A glutamate on one helix of the FAD assembly factor SdhE, from unclassified Pelagibacteraceae, marked the site studied here. In the starting design, an antibody Fv, the first and third heavy-chain loops met around it. None of these binders was made or assayed, so all structures and binding effects are computed predictions.

Target sequence: MALIQDRLKKIKYRCQTLGIKELDVIFSKIYQKLSNTHDIETLSLLEDLLKKETQYIFDIFFNEISQFEKEKYQKIIDLSK

Starting design: VH: EVKLHQSGAELVNPGASVKISCKAPGYINDNIFMEWVKQRPGHGLEWIGEIFPADGETNYNEKFKDKATFTADTSSNTAYMQLSSLTSDDSAVYYCAKGSALYWGQGTTVTVSS VL: DIELTQSPSSMYASLGERVTITCKASQDINNRLNWFQQKPGKSPKTLIYHSTNLKDGVPSRFSGSGSGQDYSLIISSLEFEDMGIYYCLQLYGDVSTFGGGTKLELK

In silico complex, binder last:
């Protein structure tokens, strides 16, 4: 419970440092949908994505991606819509 | 690399209008700003404005609010800019860009005949 | 509108020289600033986004720094292909604005 809330705060901070306004919009939507989550798997997937370079993160949402990446991040992509 | 494809060069009469298209492959999500930029020969870059296709909201530089009109067609992944009441001052290369200006189109030259 | 004052407007530099180009904003823009290179007859090319992030494919001799109102683009060791015009753009406000540009020429 406290661990999930601490993870969400760290996620929010990381998103604010990406510096691309489209990603601000996207992650605001994702964060709002996850604000009361107990879905640890999705939180871990989001944390994994946020370890990538900002341009990689942008490409996941807005450019064509490989089948592997699409399958891996599909849950996060769905939350961004 | 992601590339935006713009419509071809335009030679137009004073007082006419022109509509420039910008096709963006990889429109997986409508939550992306499409931006437009003007560059006259020998001059710097001027930001015209942007459109957010997800809700159709636009932001215009005040200088261009009565000159440019943005639209988007999400089904074809294409943004449009219409320039109206053309004068010689409108002769320029016009660029589209996306993703907080991370990716650019090749430019569209508009020449307003005298 | 947020004004960007870019300095210098033009400069000459030698190969291997360290080059610094500055961009000063009229207000705090919270690192929402990009740098671009433009070659004659070509589209602008994004070098740096969000003040310090190097775009993929851009040589590591390019870097960005700054915060608040004061930002810099740095070329650590100038190469021949770095000739061109450099622009900053702020993306903090609803209306974005470009700096006036810096023409970089080799001696």
């Amino acid at each position: 419970m406290a661990l999930i809330q601490d993870r969400l705060k760290k996620i929010k901070y990381r998103c604010q440092t990406l510096g691309i306004k489209e990603l601000d919009v996207i992650f605001s939507k994702i964060y709002q949908k996850l604000s009361n989550t107990h879905d640890i798997e999705t939180l871990s997937l989001l944390e994994d994505l946020l370890k990538k370079e900002t341009q990689y993160i942008f490409d996941i949402f807005f450019n064509e991606i490989s089948q592997f990446e699409k399958e891996k991040y599909q849950k996060i992509i769905d939350l961004s819509k | 690399e992601v590339k935006l494809h713009q419509s071809g060069a335009e030679l137009v009469n004073p007082g006419a209008s022109v509509k420039i298209s910008c096709k963006a492959p990889g429109y997986i999500n409508d939550n992306i700003f499409m931006e437009w930029v003007k560059q006259r020969p020998g001059h710097g870059l001027e930001w015209i404005g942007e459109i957010f296709p997800a809700d159709g909201e636009t932001n215009y530089n005040e200088k261009f609010k009565d000159k440019a009109t943005f639209t988007a067609d999400t089904s074809s992944n294409t943004a449009y800019m219409q320039l109206s009441s053309l004068t010689s001052d409108d002769s320029a290369v016009y660029y589209c860009a996306k993703g907080s200006a991370l990716y650019w189109g090749q430019g569209t030259t508009v020449t307003v005949s005298s | 509108d947020i004004e960007l004052t870019q300095s210098p407007s033009s400069m000459y530099a030698s190969l291997g020289e360290r080059v610094t180009i500055t961009c000063k904003a009229s207000q705090d823009i919270n690192n929402r600033l990009n740098w671009f290179q433009q070659k004659p007859g070509k589209s602008p090319k994004t070098l740096i986004y969000h003040s310090t992030n190097l775009k993929d494919g851009v040589p590591s001799r390019f870097s960005g720094s700054g915060s608040g109102q004061d930002y810099s683009l740095i070329i650590s060791s100038l190469e021949f292909e770095d000739m061109g015009i450099y622009y900053c753009l702020q993306l903090y406000g609803d209306v974005s604005t470009f700096g006036g540009g810096t023409k970089l020429e080799l001696k």

Numbering is sequential along each chain and follows no antibody scheme. Binder residues are marked VH or VL; the rest belong to the target. The glutamate, Glu22, formed hydrogen bonds with the backbone of VH Phe33, VH Gly99 and VH Ser100. VH also covered Phe58 and Phe62, while VL lay against Thr17 to Ile20 and Gln55.

## Candidate 1

VH F33Q+S100D was predicted to bring a large loss in affinity relative to the starting design. VH Phe33, in CDR-H1, had rested against Lys21 and Glu22, and VH Ser100, in CDR-H3, had hydrogen-bonded to Glu22. The variant could not be placed reliably on the target. Losing the ring or setting a carboxylate beside Glu22 could each have been responsible.

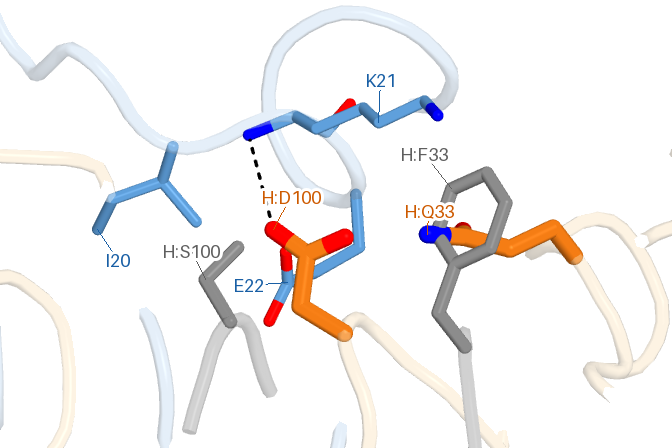
VH F33Q+S100D near Ile20, Lys21 and Glu22, with old side chains gray, new ones orange and target residues blue. The close-ups each come from a single predicted structure, whose polar contacts are dashed; some don't hold up in repeat predictions, and the text doesn't count them.

## Candidate 2

Introduced into the starting design, VH I28T + VL G93N was a neutral change for predicted binding. VH Ile28, in CDR-H1, had packed against Phe62 and Asn63, whereas the smaller threonine only grazed Phe62. In CDR-L3, VL Asn93 brushed Lys21, where glycine had made no stable contact. Neither swap was kept.

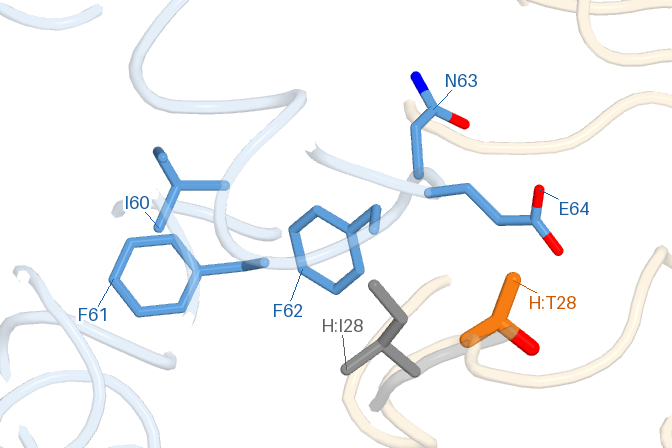
VH I28T beside Phe61, Phe62 and Asn63.

## Candidate 3

For VL H50K, the computed change in binding was a decrease. The CDR-L2 histidine had lain along Thr17, Leu18 and Gly19 and hydrogen-bonded to the Thr17 backbone. With lysine, no dependable binding geometry emerged. A compact ring may suit this stretch better than a long, flexible cation.

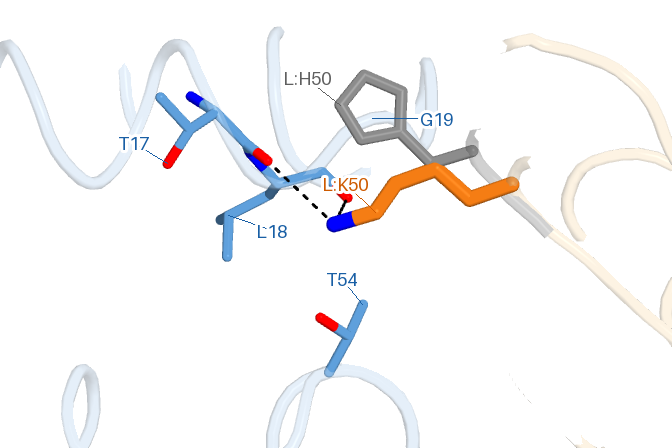
VL H50K beside Thr17, Leu18, Gly19 and Thr54.

## Candidate 4

When VH N29F+F33Y was introduced into the running best, predicted binding declined. In CDR-H1, VH Asn29 had contacted Phe62 and formed a hydrogen bond to Ser80 that a phenylalanine side chain cannot make. Tyrosine added a hydroxyl to the ring that had met Lys21 and Glu22. The new complex was too uncertain to read contacts from, and neither swap could be singled out.

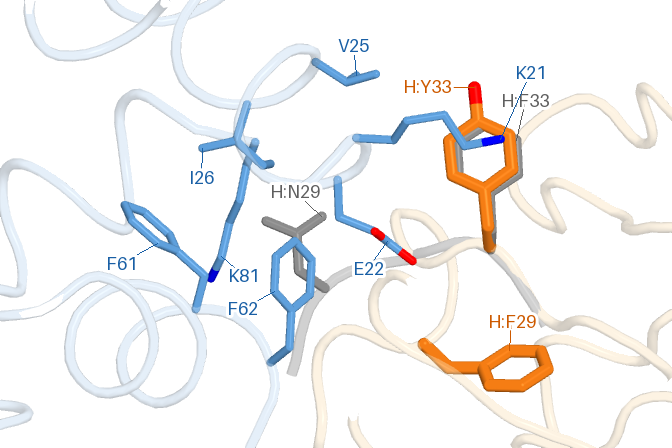
VH N29F+F33Y among Lys21, Glu22, Val25, Ile26 and Phe62.

## Candidate 5

VH L102M appeared to make little difference to modelled binding. The CDR-H3 leucine had leaned on Phe58, while methionine made only glancing contact with Gln55. New packing of VH Ile28 on Phe61 and VH Tyr103 on Asn63 may have compensated. Leucine was retained.

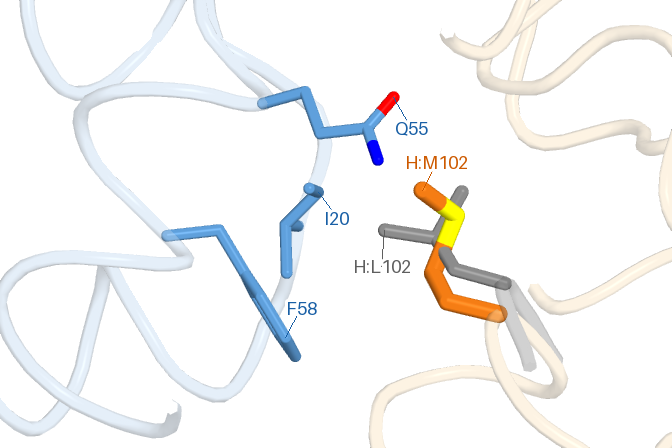
VL-adjacent swap VH L102M with Ile20, Gln55 and Phe58.

## Candidate 6

The prediction for VH I32V + VL Y49W was a large loss in affinity. VH Ile32, in CDR-H1, had touched Glu22, Phe58 and Phe62. The framework residue VL Tyr49 had packed against Ile20 and Thr54 and hydrogen-bonded to the Gln55 backbone. The variant found no convincing position on the target. Valine may have underfilled its space, or the larger tryptophan, lacking the hydroxyl, may have fitted poorly.

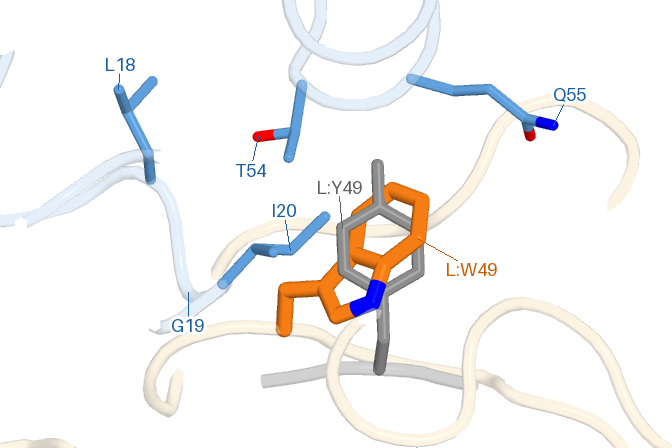
VL Y49W beside Ile20, Thr54 and Gln55.

## Candidate 7

In this binder, VH I28T + VL R32K was predicted to be neutral for binding. Threonine traded packing on Phe62 and Asn63 for faint contact with Phe61 and Lys81. VL Arg32, in CDR-L1, had covered Gly19 and formed a salt bridge with Asp24, which lysine scarcely reached. VH Leu102 also left Phe58. The contacts did not explain why these losses cost so little. The starting design remained the running best.

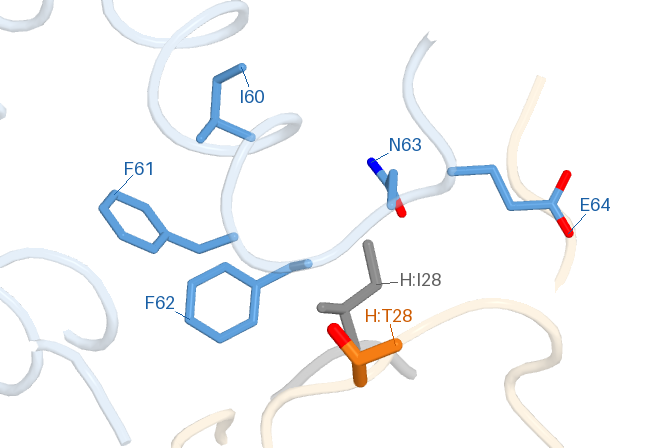
VH I28T with the target segment from Ile60 to Glu64.

## Candidate 8

For VL K55S+D56N, the computed change in binding was an increase. In CDR-L2, VL Lys55 had only skimmed Gln55, whereas serine hydrogen-bonded to it. VL Asn56 kept the aspartate's packing and backbone hydrogen bond to Gln55, without the negative charge.

Elsewhere, VH Leu102 settled against Gln55, VH Glu35 no longer sat close to the like-charged Glu22, and VH Ser100 lost its hydrogen bonds to Glu22. A better fit around Gln55 plausibly contributed, although the swaps were not separated. Both were carried forward in the new running best.

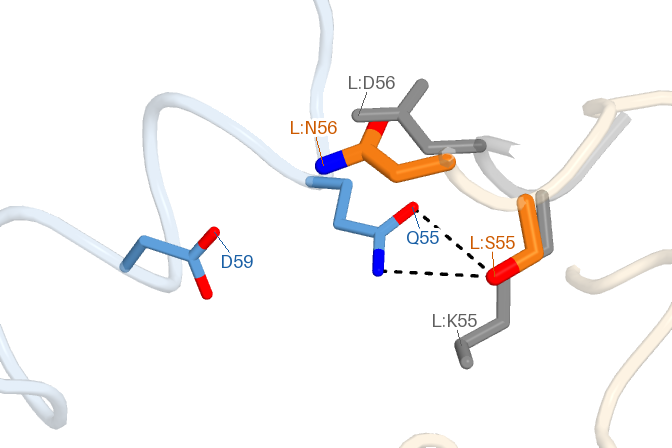
VL K55S+D56N beside Gln55 and Asp59.

## Candidate 9

When VH I28T + VL N56D entered the running best, modelled binding declined. VH Ile28 had by now been packing on Phe61, and threonine hydrogen-bonded to that residue's backbone instead. The restored VL Asp56 kept its Gln55 contacts but lay close to Asp59, and VL Tyr49 lost its hydrogen bond to the Gln55 backbone. Repulsion between the aspartates was a plausible, though not isolated, cause.

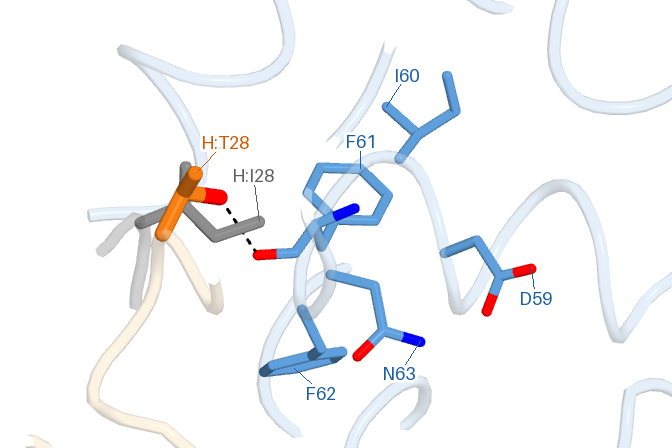
VH I28T with Asp59, Phe61, Phe62 and Asn63.

## Candidate 10

VH I28T+M34I emerged as a large gain for predicted binding and became the running best. Threonine gave up the isoleucine's packing on Phe61 for marginal contact with Phe61 and Lys81. At VH position 34, also in CDR-H1, neither residue engaged the target steadily.

The new contacts arose elsewhere, with VH Lys3 against Asn63 and VH Tyr27 against Phe62. The pair may have reshaped the loop or its support. VH I28T had accompanied no gain earlier, which suggested a role for VH M34I, but that swap was never tried alone.

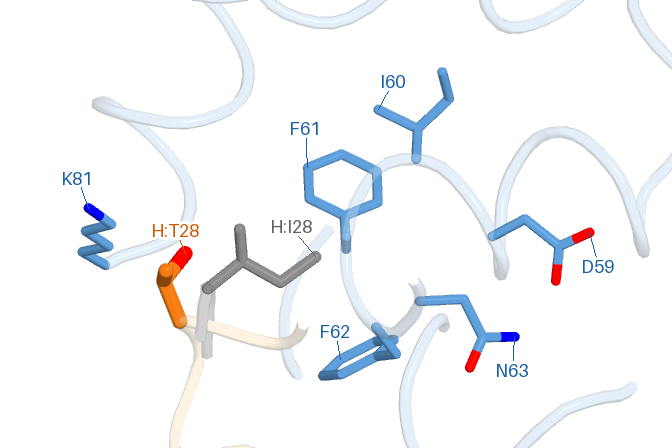
VH I28T with Phe61, Phe62, Asn63 and Lys81.

## Candidate 11

VH Y27I probably made no real difference to predicted affinity. The CDR-H1 tyrosine had rested on Phe62, which isoleucine only just reached. That aromatic contact therefore seemed dispensable, and unlikely to account alone for the preceding gain. Tyrosine stayed.

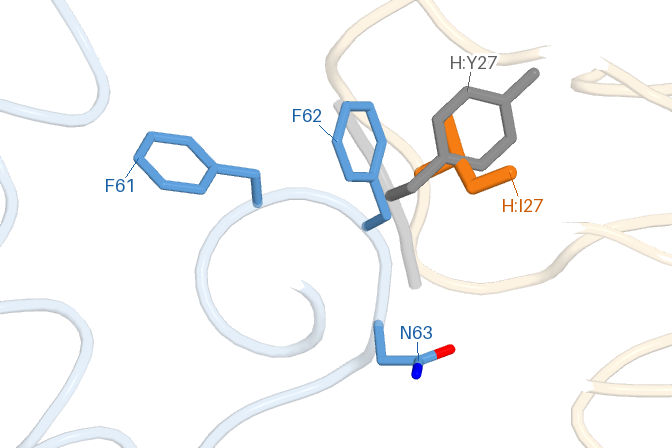
VH Y27I beside Phe61, Phe62 and Asn63.

## Candidate 12

Introduced into this binder, VH P53A was an improvement for computed binding and was carried forward. Neither proline nor alanine at this CDR-H2 position made lasting contact with the target, but VH Asn31 gained a hydrogen bond to the Ser80 backbone. Removing proline's backbone constraint may have let the neighbouring CDR-H1 settle more favorably.

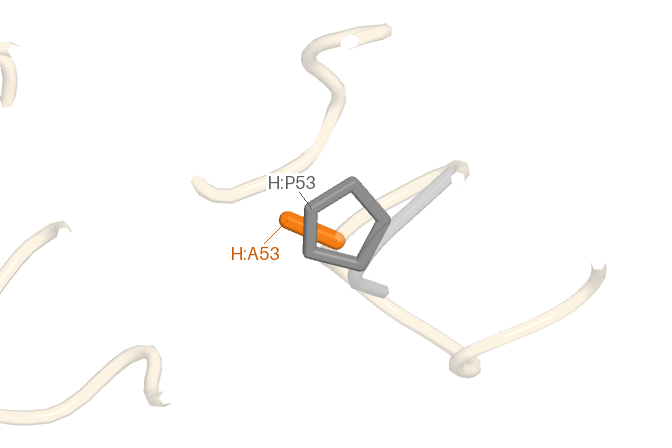
VH P53A, with no target residue near enough to be drawn.

## Candidate 13

For VH L102F, the predicted change in binding was a large decrease. Phenylalanine packed against Gln55 as leucine had, but VH Ser100 lost its packing on Ile20, VH Tyr103 on Gln55, and VL Arg32 on Gly19. Since flexible methionine had been tolerated here in the starting design, the bulky, rigid ring probably disturbed the surrounding fit.

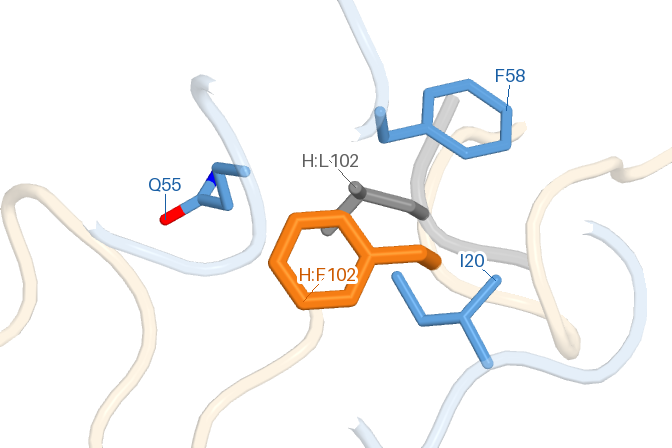
VH L102F with Ile20, Gln55 and Phe58.

## Candidate 14

When VL N56Q was introduced into the running best, predicted binding held steady. Glutamine preserved the packing and backbone hydrogen bond to Gln55, consistent with a position that accepts a neutral amide of either length. Asparagine was retained.

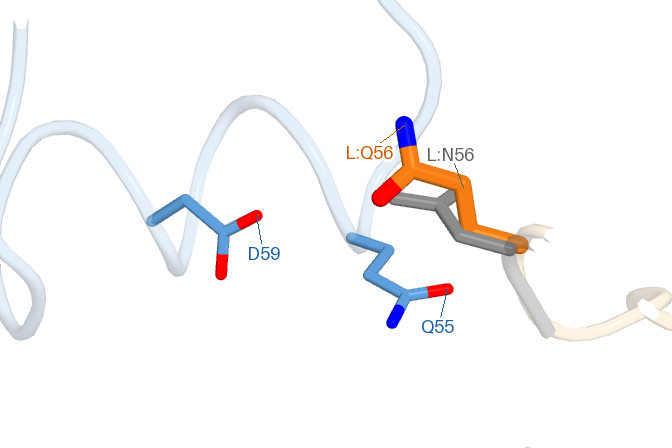
VL N56Q beside Gln55 and Asp59.

## Candidate 15

VL L54P appeared inconsequential for modelled binding and was not kept. Leucine and proline alike made only slight contact with Gln55, so this CDR-L2 side chain seemed to contribute little to the interface.

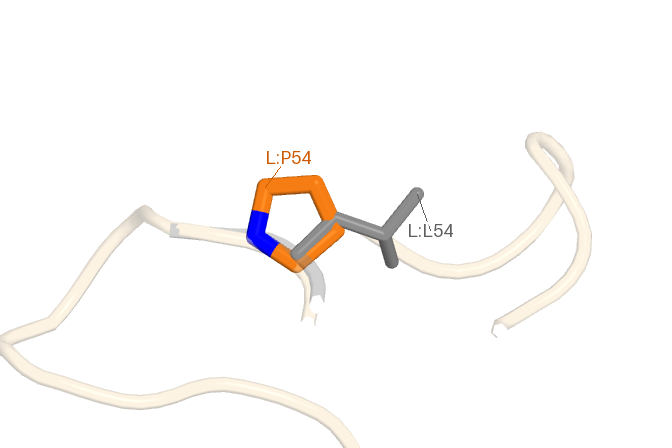
VL L54P, shown without any target residue.

## Candidate 16

VH T28I+I32T was expected to lose much affinity relative to the running best. VH Thr28 had grazed Phe61 and Lys81, while isoleucine made no stable contact. VH Ile32 had packed against Glu22 and Phe62, which threonine hardly touched.

Contacts also shifted nearby. VH Val2 replaced VH Lys3 on Asn63, VH Tyr27 formed a hydrogen bond between its backbone and that of Phe62, VH Asn31 exchanged Val25 for Phe62, and VH Asn29 lost its bond to Ser80. Reduced hydrophobic bulk at VH position 32 would also fit candidate 6, though neither candidate isolated it. The swaps were discarded.

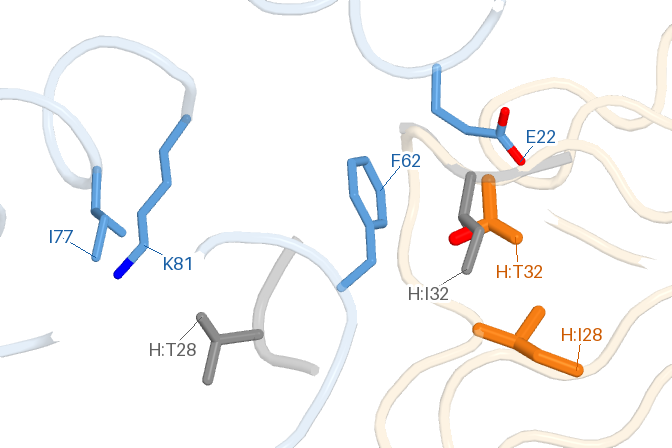
VH T28I+I32T with Glu22, Phe62, Ile77 and Lys81.

## The final design and what the target favors

Candidate 12 was the best overall, carrying VH I28T+M34I+P53A and VL K55S+D56N. It was predicted to bind far better than the starting design, and its interface was modelled with confidence.

Final design: VH: EVKLHQSGAELVNPGASVKISCKAPGYTNDNIFIEWVKQRPGHGLEWIGEIFAADGETNYNEKFKDKATFTADTSSNTAYMQLSSLTSDDSAVYYCAKGSALYWGQGTTVTVSS VL: DIELTQSPSSMYASLGERVTITCKASQDINNRLNWFQQKPGKSPKTLIYHSTNLSNGVPSRFSGSGSGQDYSLIISSLEFEDMGIYYCLQLYGDVSTFGGGTKLELK

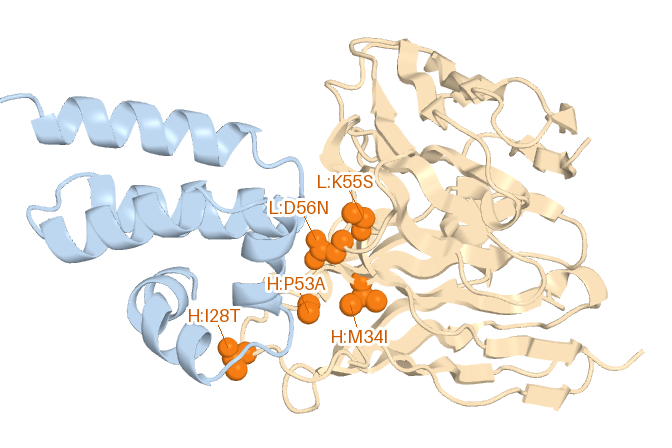
The final complex, with the target pale blue, the binder pale orange and side chains that differ from the start as orange spheres.

Around Glu22, the predictions favored backbone hydrogen bonds from VH Phe33 and VH Gly99, flanked by hydrophobic VH Ile32, the VH Phe33 ring and small, uncharged VH Ser100. The amides of VH Asn29 and VH Asn31 reached Ser80, the latter also Lys29. VL His50 supplied a compact ring against Gly19. VH Glu50 and VL Arg32 paired with Lys21 and Asp24, respectively, although the first was never varied and the second tolerated lysine in a paired swap.

Around Gln55, they favored tyrosine at VL position 49, neutral polar residues at VL positions 55 and 56, and a non-aromatic hydrophobic side chain at VH position 102. VH Tyr103 and VH Lys98, both unvaried, packed on Phe58 and added hydrogen bonds nearby. Away from direct contact, alanine was preferred at VH position 53, as was VH Ile34 in combination with the peripheral VH Thr28.

The predictions argued most directly against phenylalanine at VH position 102 and lysine at VL position 50. With less certainty, because the swaps came in pairs, they also disfavored new acidic side chains near Glu22 or Asp59, a smaller residue at VH position 32, and replacement of VH Asn29, VH Phe33 or VL Tyr49.